Editing a minibinder against a Paenibacillus endospore appendage protein

The target was the endospore appendages core domain-containing protein from Paenibacillus, possibly a single domain of it.

Target sequence: MPCLCNNRGSFNDDICGTFMITAGNSLTVYAIDTSAPAIPPLPISGSVSVKASGGGHVDVTIRNSVGASIDTFTVPTGSTFTRTYGDIGFVALLNNTSSASGEYGLSLHY

Starting minibinder sequence: DELFFEYSKGGLEITSRIRILSSNEVEHELRVSFKGKTVEFTQTIKSDIYSVESIIRQIEKIVEFTVEAIQ

The predicted pose of the binder on its target:
Amino acid sequence: MPCLCNNRGSFNDDICGTFMITAGNSLTVYAIDTSAPAIPPLPISGSVSVKASGGGHVDVTIRNSVGASIDTFTVPTGSTFTRTYGDIGFVALLNNTSSASGEYGLSLHY
Amino acid sequence: DELFFEYSKGGLEITSRIRILSSNEVEHELRVSFKGKTVEFTQTIKSDIYSVESIIRQIEKIVEFTVEAIQ
Repeated sequence: MPCLCNNRGSFNDDICGTFMITAGNSLTVYAIDTSAPAIPPLPISGSVSVKASGGGHVDVTIRNSVGASIDTFTVPTGSTFTRTYGDIGFVALLNNTSSASGEYGLSLHY
Repeated sequence: DELFFEYSKGGLEITSRIRILSSNEVEHELRVSFKGKTVEFTQTIKSDIYSVESIIRQIEKIVEFTVEAIQ
């Protein structure tokens, strides 16, 4: 019989995909539903990975569950950056000056 | 097991295709263009917590944000 002190268990979402954006376009690749009530659909933590494969760099913006920016970083072309956050609500990709393409992944833990 | 949305008006073109792969896994392909600007985007979402219906609602929000941003 498993230990009953933590019956909620560990829950994970995995999201991955590819993107191509032209200059000046922002692409939101992850967004929580902020209209949800207080039932705990809370991401406890999450890892965001972005690979800039073609075109220019990729600017990444991470916002928390209330919409506040908690990080911004730039992935140079040819690189893959991975970062972990404790309260992740939105992830957006952008390049203001050139097109960009690549891959991204999110691992979310509840 | 497939939802398809297509829109073309005023220079805005949207193609969104959602494929339900299983009870907890959904694939999405999106293309949005407006006045020479383009976003092409794929994603696969596998969730231990959300139903397919909830995943589709999340996808619809992502499409809304993308369409708003390109204009």

Every structure and outcome here is a computed prediction, with no binding measurement behind it.

Trial 1. With arginine in place of Lys37, valine in place of Ile45 and phenylalanine in place of Ile62, the binder underperformed the starting design in silico. The first two, on its fourth strand, kept their contacts with target Asn25 and Ile15. The helix phenylalanine pressed against target Val29, Tyr30 and Ala31, but hydrogen bonds to target Tyr104 and Ala31 disappeared, perhaps through crowding. The start remained the reference.

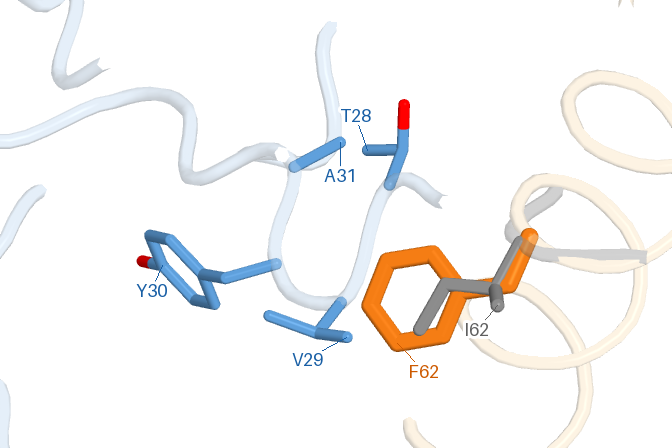
Phenylalanine in place of Ile62 near target Val29, Tyr30 and Ala31, with the old side chain gray, the new one orange and the target blue. Only one of the repeated predictions is pictured each time, with dashes for its possible hydrogen bonds; the text counts only contacts that most of the models share.

Trial 2. Lysine in place of Phe41 and glutamine in place of both Ile45 and Lys46 made the modelled interface deteriorate sharply, leaving no reliable binding pose. On the binder's strand, Phe41 had rested against target Leu27, Val29 and Tyr104, and Ile45 against target Ile15. Burying charged or polar groups in such greasy surroundings was probably costly.

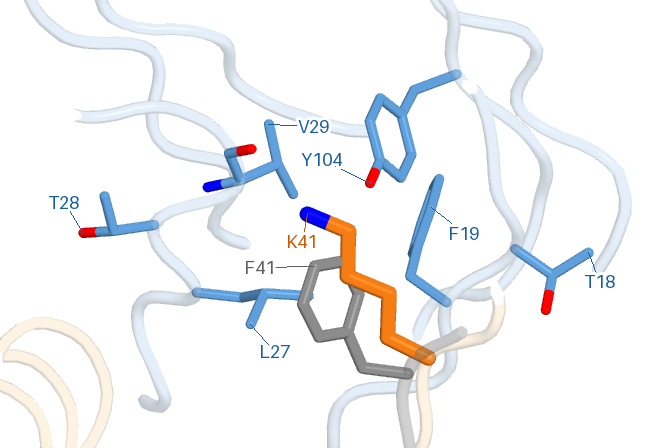
Lysine in place of Phe41, overlaid on the earlier pose, near target Leu27, Val29 and Tyr104.

Trial 3. Aspartate in place of Glu40, valine in place of Ile49 and asparagine in place of Glu60 improved the modelled interface, and all were carried forward. Binder Asp40 kept the backbone pairing with target Met20, while Asn60, on the helix, made no lasting contact. In the loop, Val49 added target Pro41 to its partners Phe11 and Tyr110, though its contribution was not isolated.

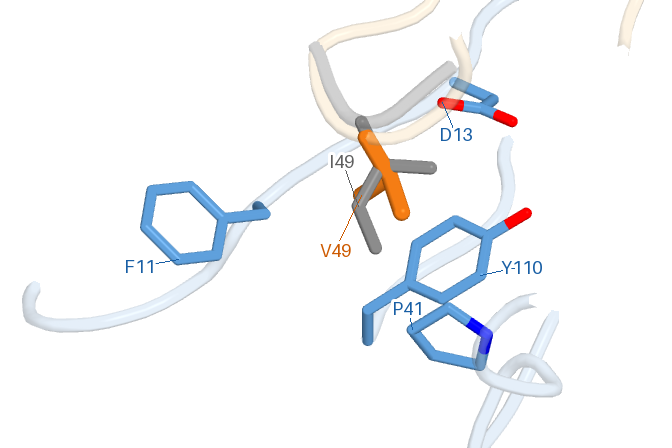
Valine in place of Ile49 near target Phe11, Pro41 and Tyr110.

Trial 4. A variant with methionine in place of Phe41 and glutamine in place of Ser54 outperformed the reference in silico and replaced it. Flexible Met41 met the same target Leu27, Val29 and Tyr104, possibly fitting more easily than a rigid ring. Gln54, on the helix, still only grazed target Pro40. Elsewhere, binder Lys61 reached target Asp33, and Thr66 hydrogen-bonded to the backbone of target Thr28.

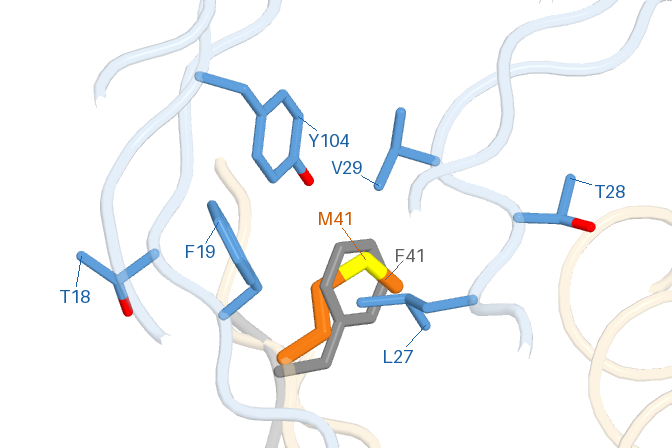
Methionine in place of Phe41 near target Leu27, Val29 and Tyr104.

Trial 5. Valine in place of Thr38 and glutamate in place of Asp40 left the modelled interface about as good as before, so neither was kept. Both strand positions still lay against target Met20 and paired with target Thr22 and Met20, respectively. Those bonds use the binder's backbone, which likely explains the tolerance.

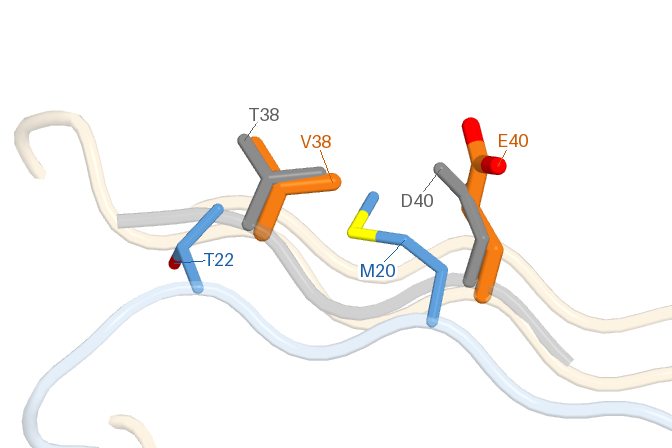
Valine in place of Thr38 and glutamate in place of Asp40 near target Met20 and Thr22.

Trial 6. Given asparagine in place of Asp48 and valine in place of Ala69, the design underperformed in silico. Binder Asp48, just past the strand, had paired with the backbone of target Asn12 and touched Phe11. Asparagine bonded to target Gly9 and Ser10 instead. Losing that pairing may have outweighed the helix valine's closer contact with target Ser26.

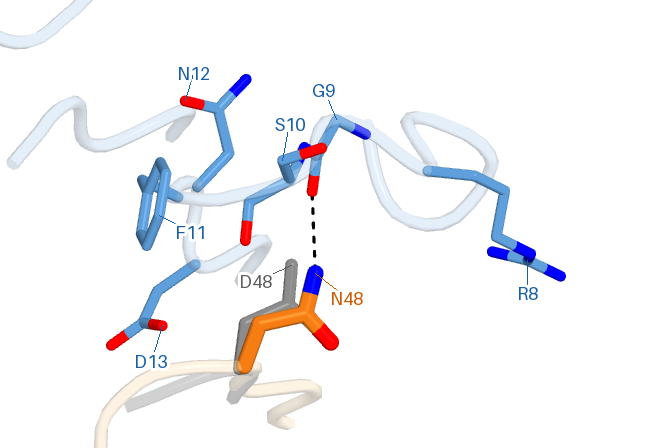
Asparagine in place of Asp48 near target Gly9, Ser10, Phe11 and Asn12.

Trial 7. The modelled interface deteriorated greatly with glutamine in place of Lys37 and tyrosine in place of Thr66. Gln37 gained a hydrogen bond to target Asn25, and Tyr66 bonded to the backbone of target Ser26 as well as Thr28. However, Thr66's contact with target Leu27 was gone. The bulky ring may have fitted poorly under the helix, but the contacts hardly explain so large a drop.

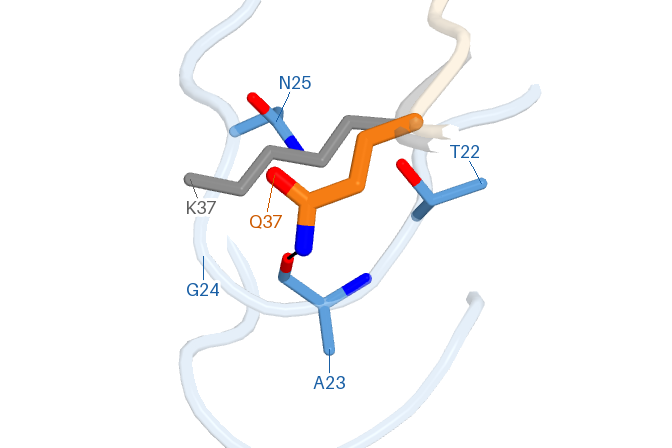
Glutamine in place of Lys37 near target Asn25.

Trial 8. Phenylalanine in place of Gln54, together with valine in place of Phe65, underperformed the reference in silico. On the helix, Phe54 settled against target Ala38 and Pro40. Phe65 had spanned target Thr28, Ala31 and Phe90, whereas short valine reached only Thr28, plausibly leaving a hydrophobic patch uncovered.

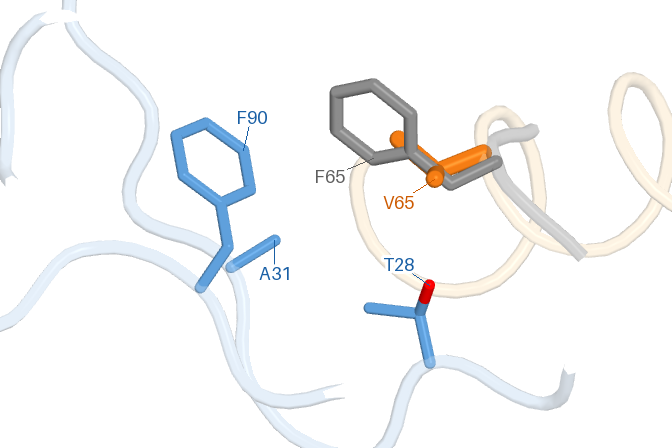
Valine in place of Phe65 near target Thr28, Ala31 and Phe90.

Trial 9. Valine in place of Ile45, tryptophan in place of Gln54 and leucine in place of Ala69 caused a large deterioration in the modelled interface. Val45 retained target Ile15, Trp54 spread over target Ala36, Ala38 and Pro40, and Leu69 merely brushed target Ser26 and Thr28. Binder Gln43 and Thr66 lost their hydrogen bonds to target Tyr104 and Thr28, suggesting that the added bulk shifted the fit.

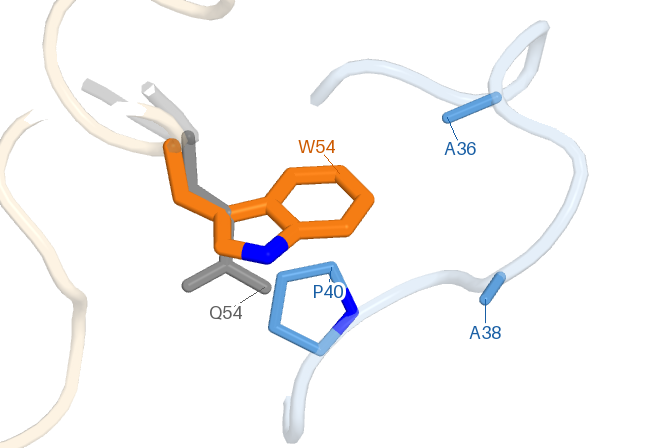
Tryptophan in place of Gln54 near target Ala36, Ala38 and Pro40.

Trial 10. With glutamate in place of Asp40, leucine in place of Met41, isoleucine in place of Val49 and histidine in place of Tyr50, the design matched the reference in silico without displacing it. The first three kept their partners, so leucine appeared to suit the hydrophobic site too. In the loop, His50 gave up target Pro41 but hydrogen-bonded to target Asp13.

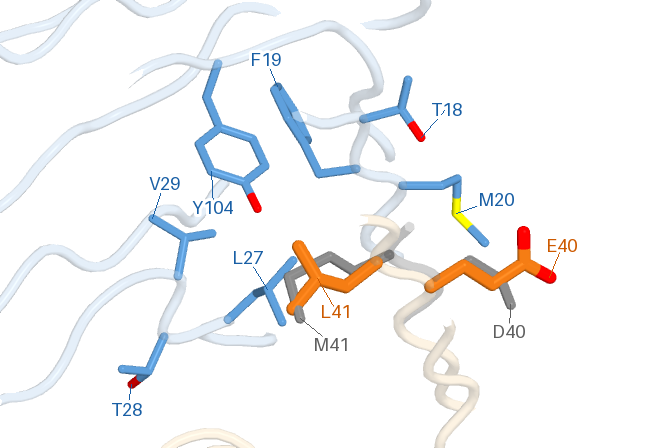
Leucine in place of Met41 and glutamate in place of Asp40 near target Met20, Leu27, Val29 and Tyr104.

Trial 11. Arginine in place of Lys46, proline in place of Asp48 and phenylalanine in place of Gln54 underperformed by a wide margin in silico. Arg46 preserved the strand pairing with target Asp14, and Phe54 lay on target Pro40. Proline, which has no backbone NH to donate, lost the hydrogen bonds to target Asn12 and Asp13. This echoed trial 6, although an aromatic at binder position 54 was also a recurring suspect.

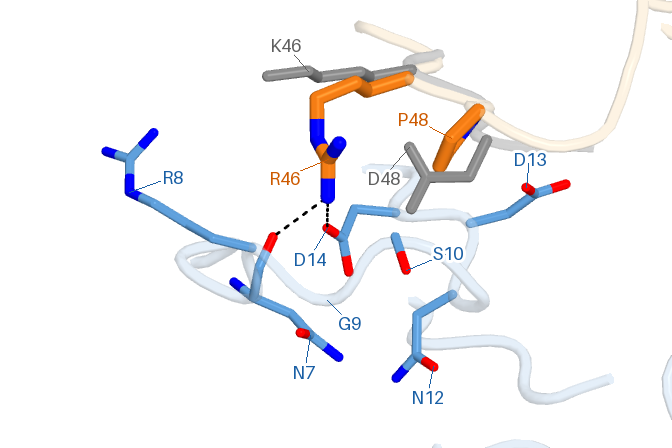
Proline in place of Asp48 and arginine in place of Lys46 near target Ser10, Asn12, Asp13 and Asp14.

Trial 12. The modelled interface held level with glutamate in place of Asp48 and lysine in place of Tyr50, and the reference stayed. Unlike asparagine and proline, glutamate maintained the backbone pairing with target Asn12. Lys50 lost target Pro41 but formed a salt bridge with target Asp13 and a hydrogen bond to Tyr110, perhaps an even trade.

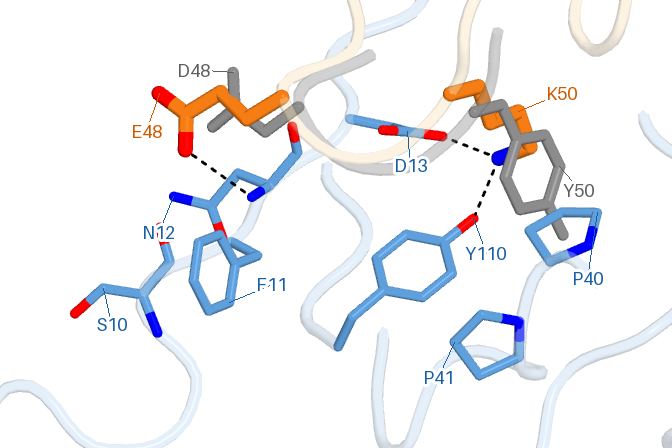
Glutamate in place of Asp48 and lysine in place of Tyr50 near target Asn12, Asp13, Pro40 and Tyr110.

Trial 13. Histidine in place of both Lys37 and Thr38, glutamate in place of Asp40 and tyrosine in place of Thr42 made no real difference in silico and were not kept. The strand's backbone bonds to target Thr22, Met20 and Thr18 survived the new side chains. His37 hydrogen-bonded to target Asn25 as glutamine had, making Tyr66 the likelier cause of the drop in trial 7.

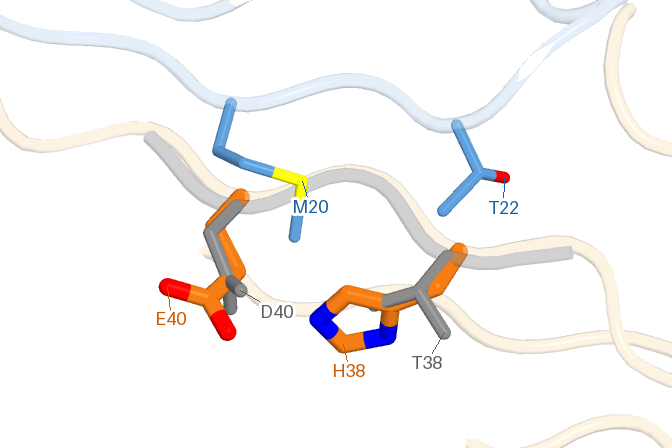
Histidine in place of Thr38 and glutamate in place of Asp40 near target Met20 and Thr22.

Trial 14. A design with serine in place of Tyr50, tyrosine in place of Arg57 and methionine in place of Phe65 performed on a par with the reference in silico, which stood. Ser50 shed most of the tyrosine's contacts, and Tyr57, on the helix, traded a salt bridge with target Asp33 for contact with target Ala36 and Pro37. Met65 still reached target Phe90, as valine had not, hinting that length mattered more than aromaticity.

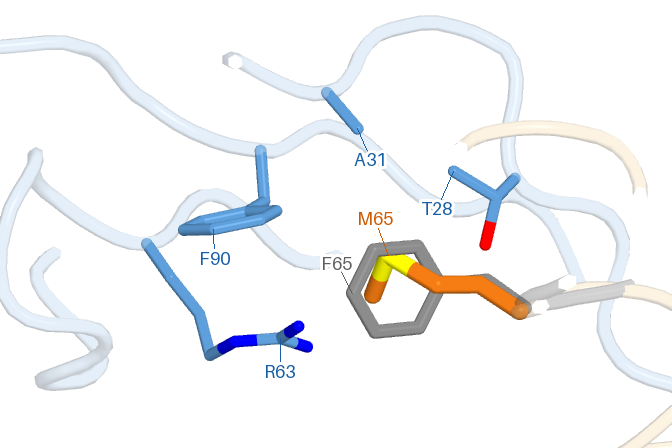
Methionine in place of Phe65 near target Thr28, Ala31 and Phe90.

Trial 15. With phenylalanine in place of Val39 and methionine in place of Ile45, the modelled interface deteriorated severely. Phe39 added target Ser26 to valine's partners Ile21, Asn25 and Leu27, and Met45 stayed on target Ile15. Contacts with target Pro41 and Asp33 vanished elsewhere. The ring may have overfilled its site, and both edits removed beta-branched residues, which favor strands.

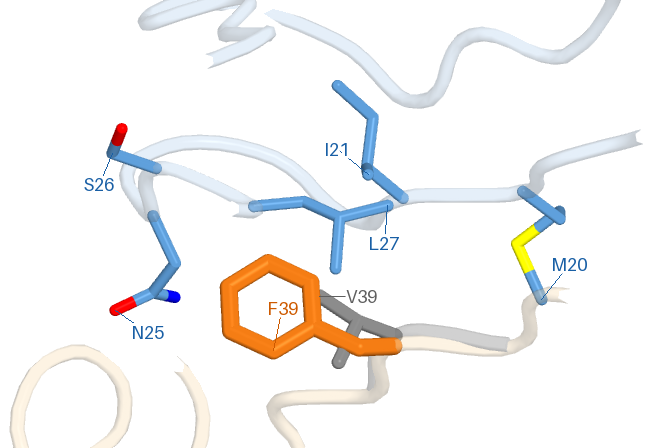
Phenylalanine in place of Val39 near target Ile21, Asn25, Ser26 and Leu27.

Trial 16. Arginine in place of Val49, leucine in place of Tyr50, asparagine in place of Thr66 and glutamate in place of Ala69 outperformed the reference in silico, and this design became the new one. In the loop, Arg49 left target Phe11 and Pro41 for Asn12 and a hydrogen bond to the backbone of Tyr110. Leu50 nestled against target Ile39, Pro40 and Tyr110. On the helix, Asn66 kept the bond to target Thr28's backbone, and Glu69 added a hydrogen bond to that threonine. Both regions may have benefited from better-matched chemistry, but no edit was tested alone.

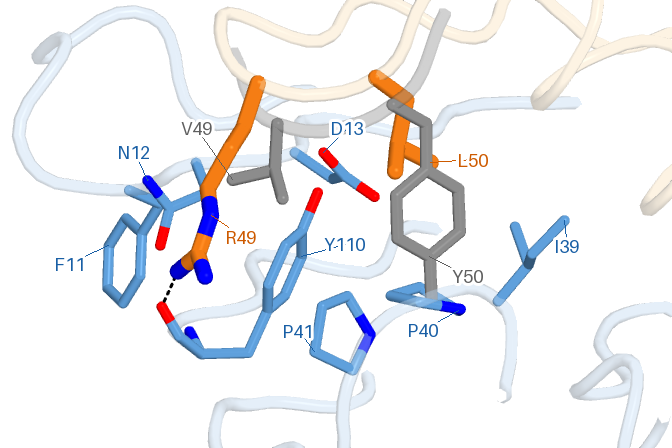
Leucine in place of Tyr50 and arginine in place of Val49 near target Asn12, Ile39, Pro40 and Tyr110.

Trial 17. Leucine in place of Val39, tyrosine in place of Arg49 and asparagine in place of Glu69 made the modelled interface deteriorate. Leu39 kept target Ile21 and Leu27 and added Asn25. The hydrogen bonds from Arg49 to target Tyr110 and from Glu69 to target Thr28 were lost, and binder Leu50 slipped off target Ile39 and Tyr110. A loosened loop or crowding at binder position 39 could have been responsible.

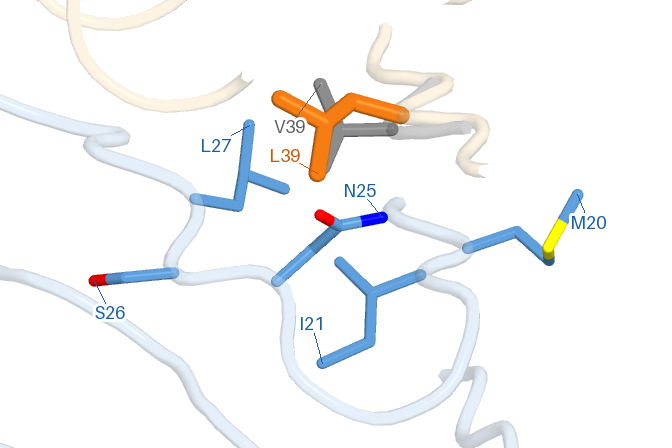
Leucine in place of Val39 near target Ile21, Asn25 and Leu27.

Trial 18. Glycine in place of Arg57, arginine in place of Phe65, aspartate in place of Glu69 and threonine in place of Ile70 left the design roughly tied in silico, so the reference stayed. These helix edits removed the salt bridge to target Asp33 and Glu69's bond to target Thr28, suggesting neither was essential. Thr70, like isoleucine, only skimmed target Asn25. Arg65 still lay against target Thr28 and Phe90, presumably through its long aliphatic stem.

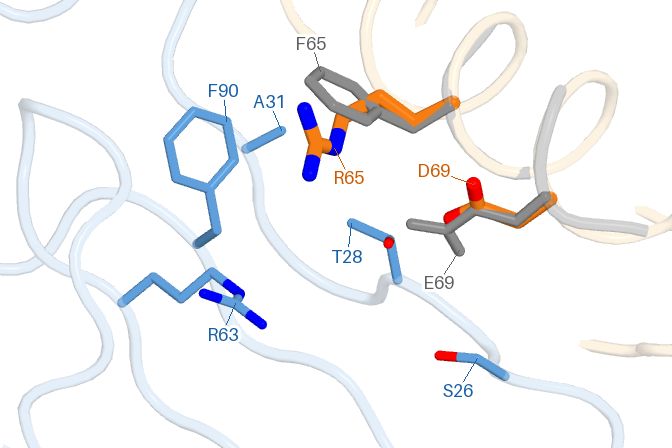
Arginine in place of Phe65 and aspartate in place of Glu69 near target Ser26, Thr28 and Phe90.

Trial 19. The modelled interface was essentially unchanged by arginine in place of Lys37, valine in place of Ile45 and glutamate in place of both Lys46 and Asp48, and none was kept. Contacts with target Asn25 and Ile15 persisted, as did the pairing with target Asp14 and Asn12, despite Glu46 sitting near Asp14's like charge. Tolerance of Arg37 and Val45 here pointed to Phe62 as the likelier problem in trial 1.

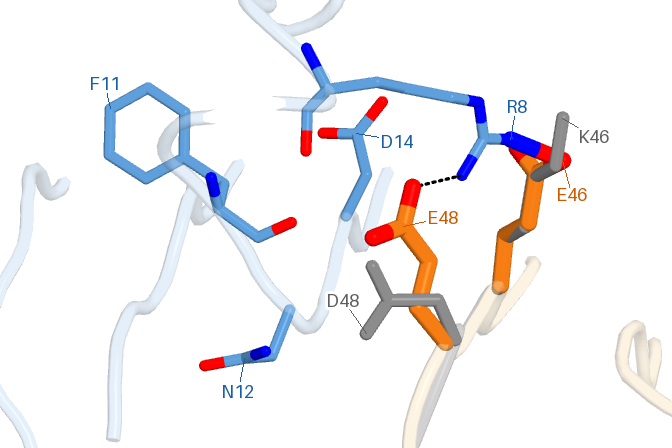
Glutamate in place of both Asp48 and Lys46 near target Asn12 and Asp14.

The best design was the one from trial 16, which far outperformed the start in silico and had a confidently predicted interface.

Final sequence: DELFFEYSKGGLEITSRIRILSSNEVEHELRVSFKGKTVDMTQTIKSDRLSVEQIIRQINKIVEFNVEEIQ

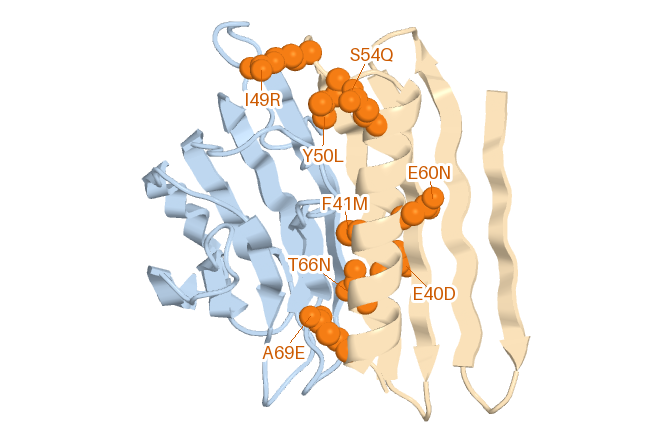
The final complex, with the target pale blue, the binder pale orange and side chains that differ from the start as orange spheres.

The predictions favored a binder strand paired along target Asn12 to Thr22. Binder positions 38, 40, 42 and 46 bonded through their backbones and accepted varied side chains. Positions 39, 41 and 45 were choosier: valine at 39 against target Ile21 and Leu27, methionine or leucine at 41 against target Leu27 and Val29, and isoleucine or valine at 45 against target Ile15.

In the binder's loop, they favored aspartate or glutamate at 48 to preserve pairing with target Asn12. The best design combined this with Arg49 and Leu50 around target Tyr110. On the helix, they favored a side chain at 65 long enough to reach target Phe90, and a compact polar residue at 66 bonding to target Thr28.

The edits to avoid, though all were seen only in combination, were charged or polar residues at binder positions 41 and 45, larger residues at 39, asparagine or proline at 48, valine at 65, and aromatics at 54, 62 or 66. Those larger side chains often touched more of the target, yet the designs carrying them fared worse in silico.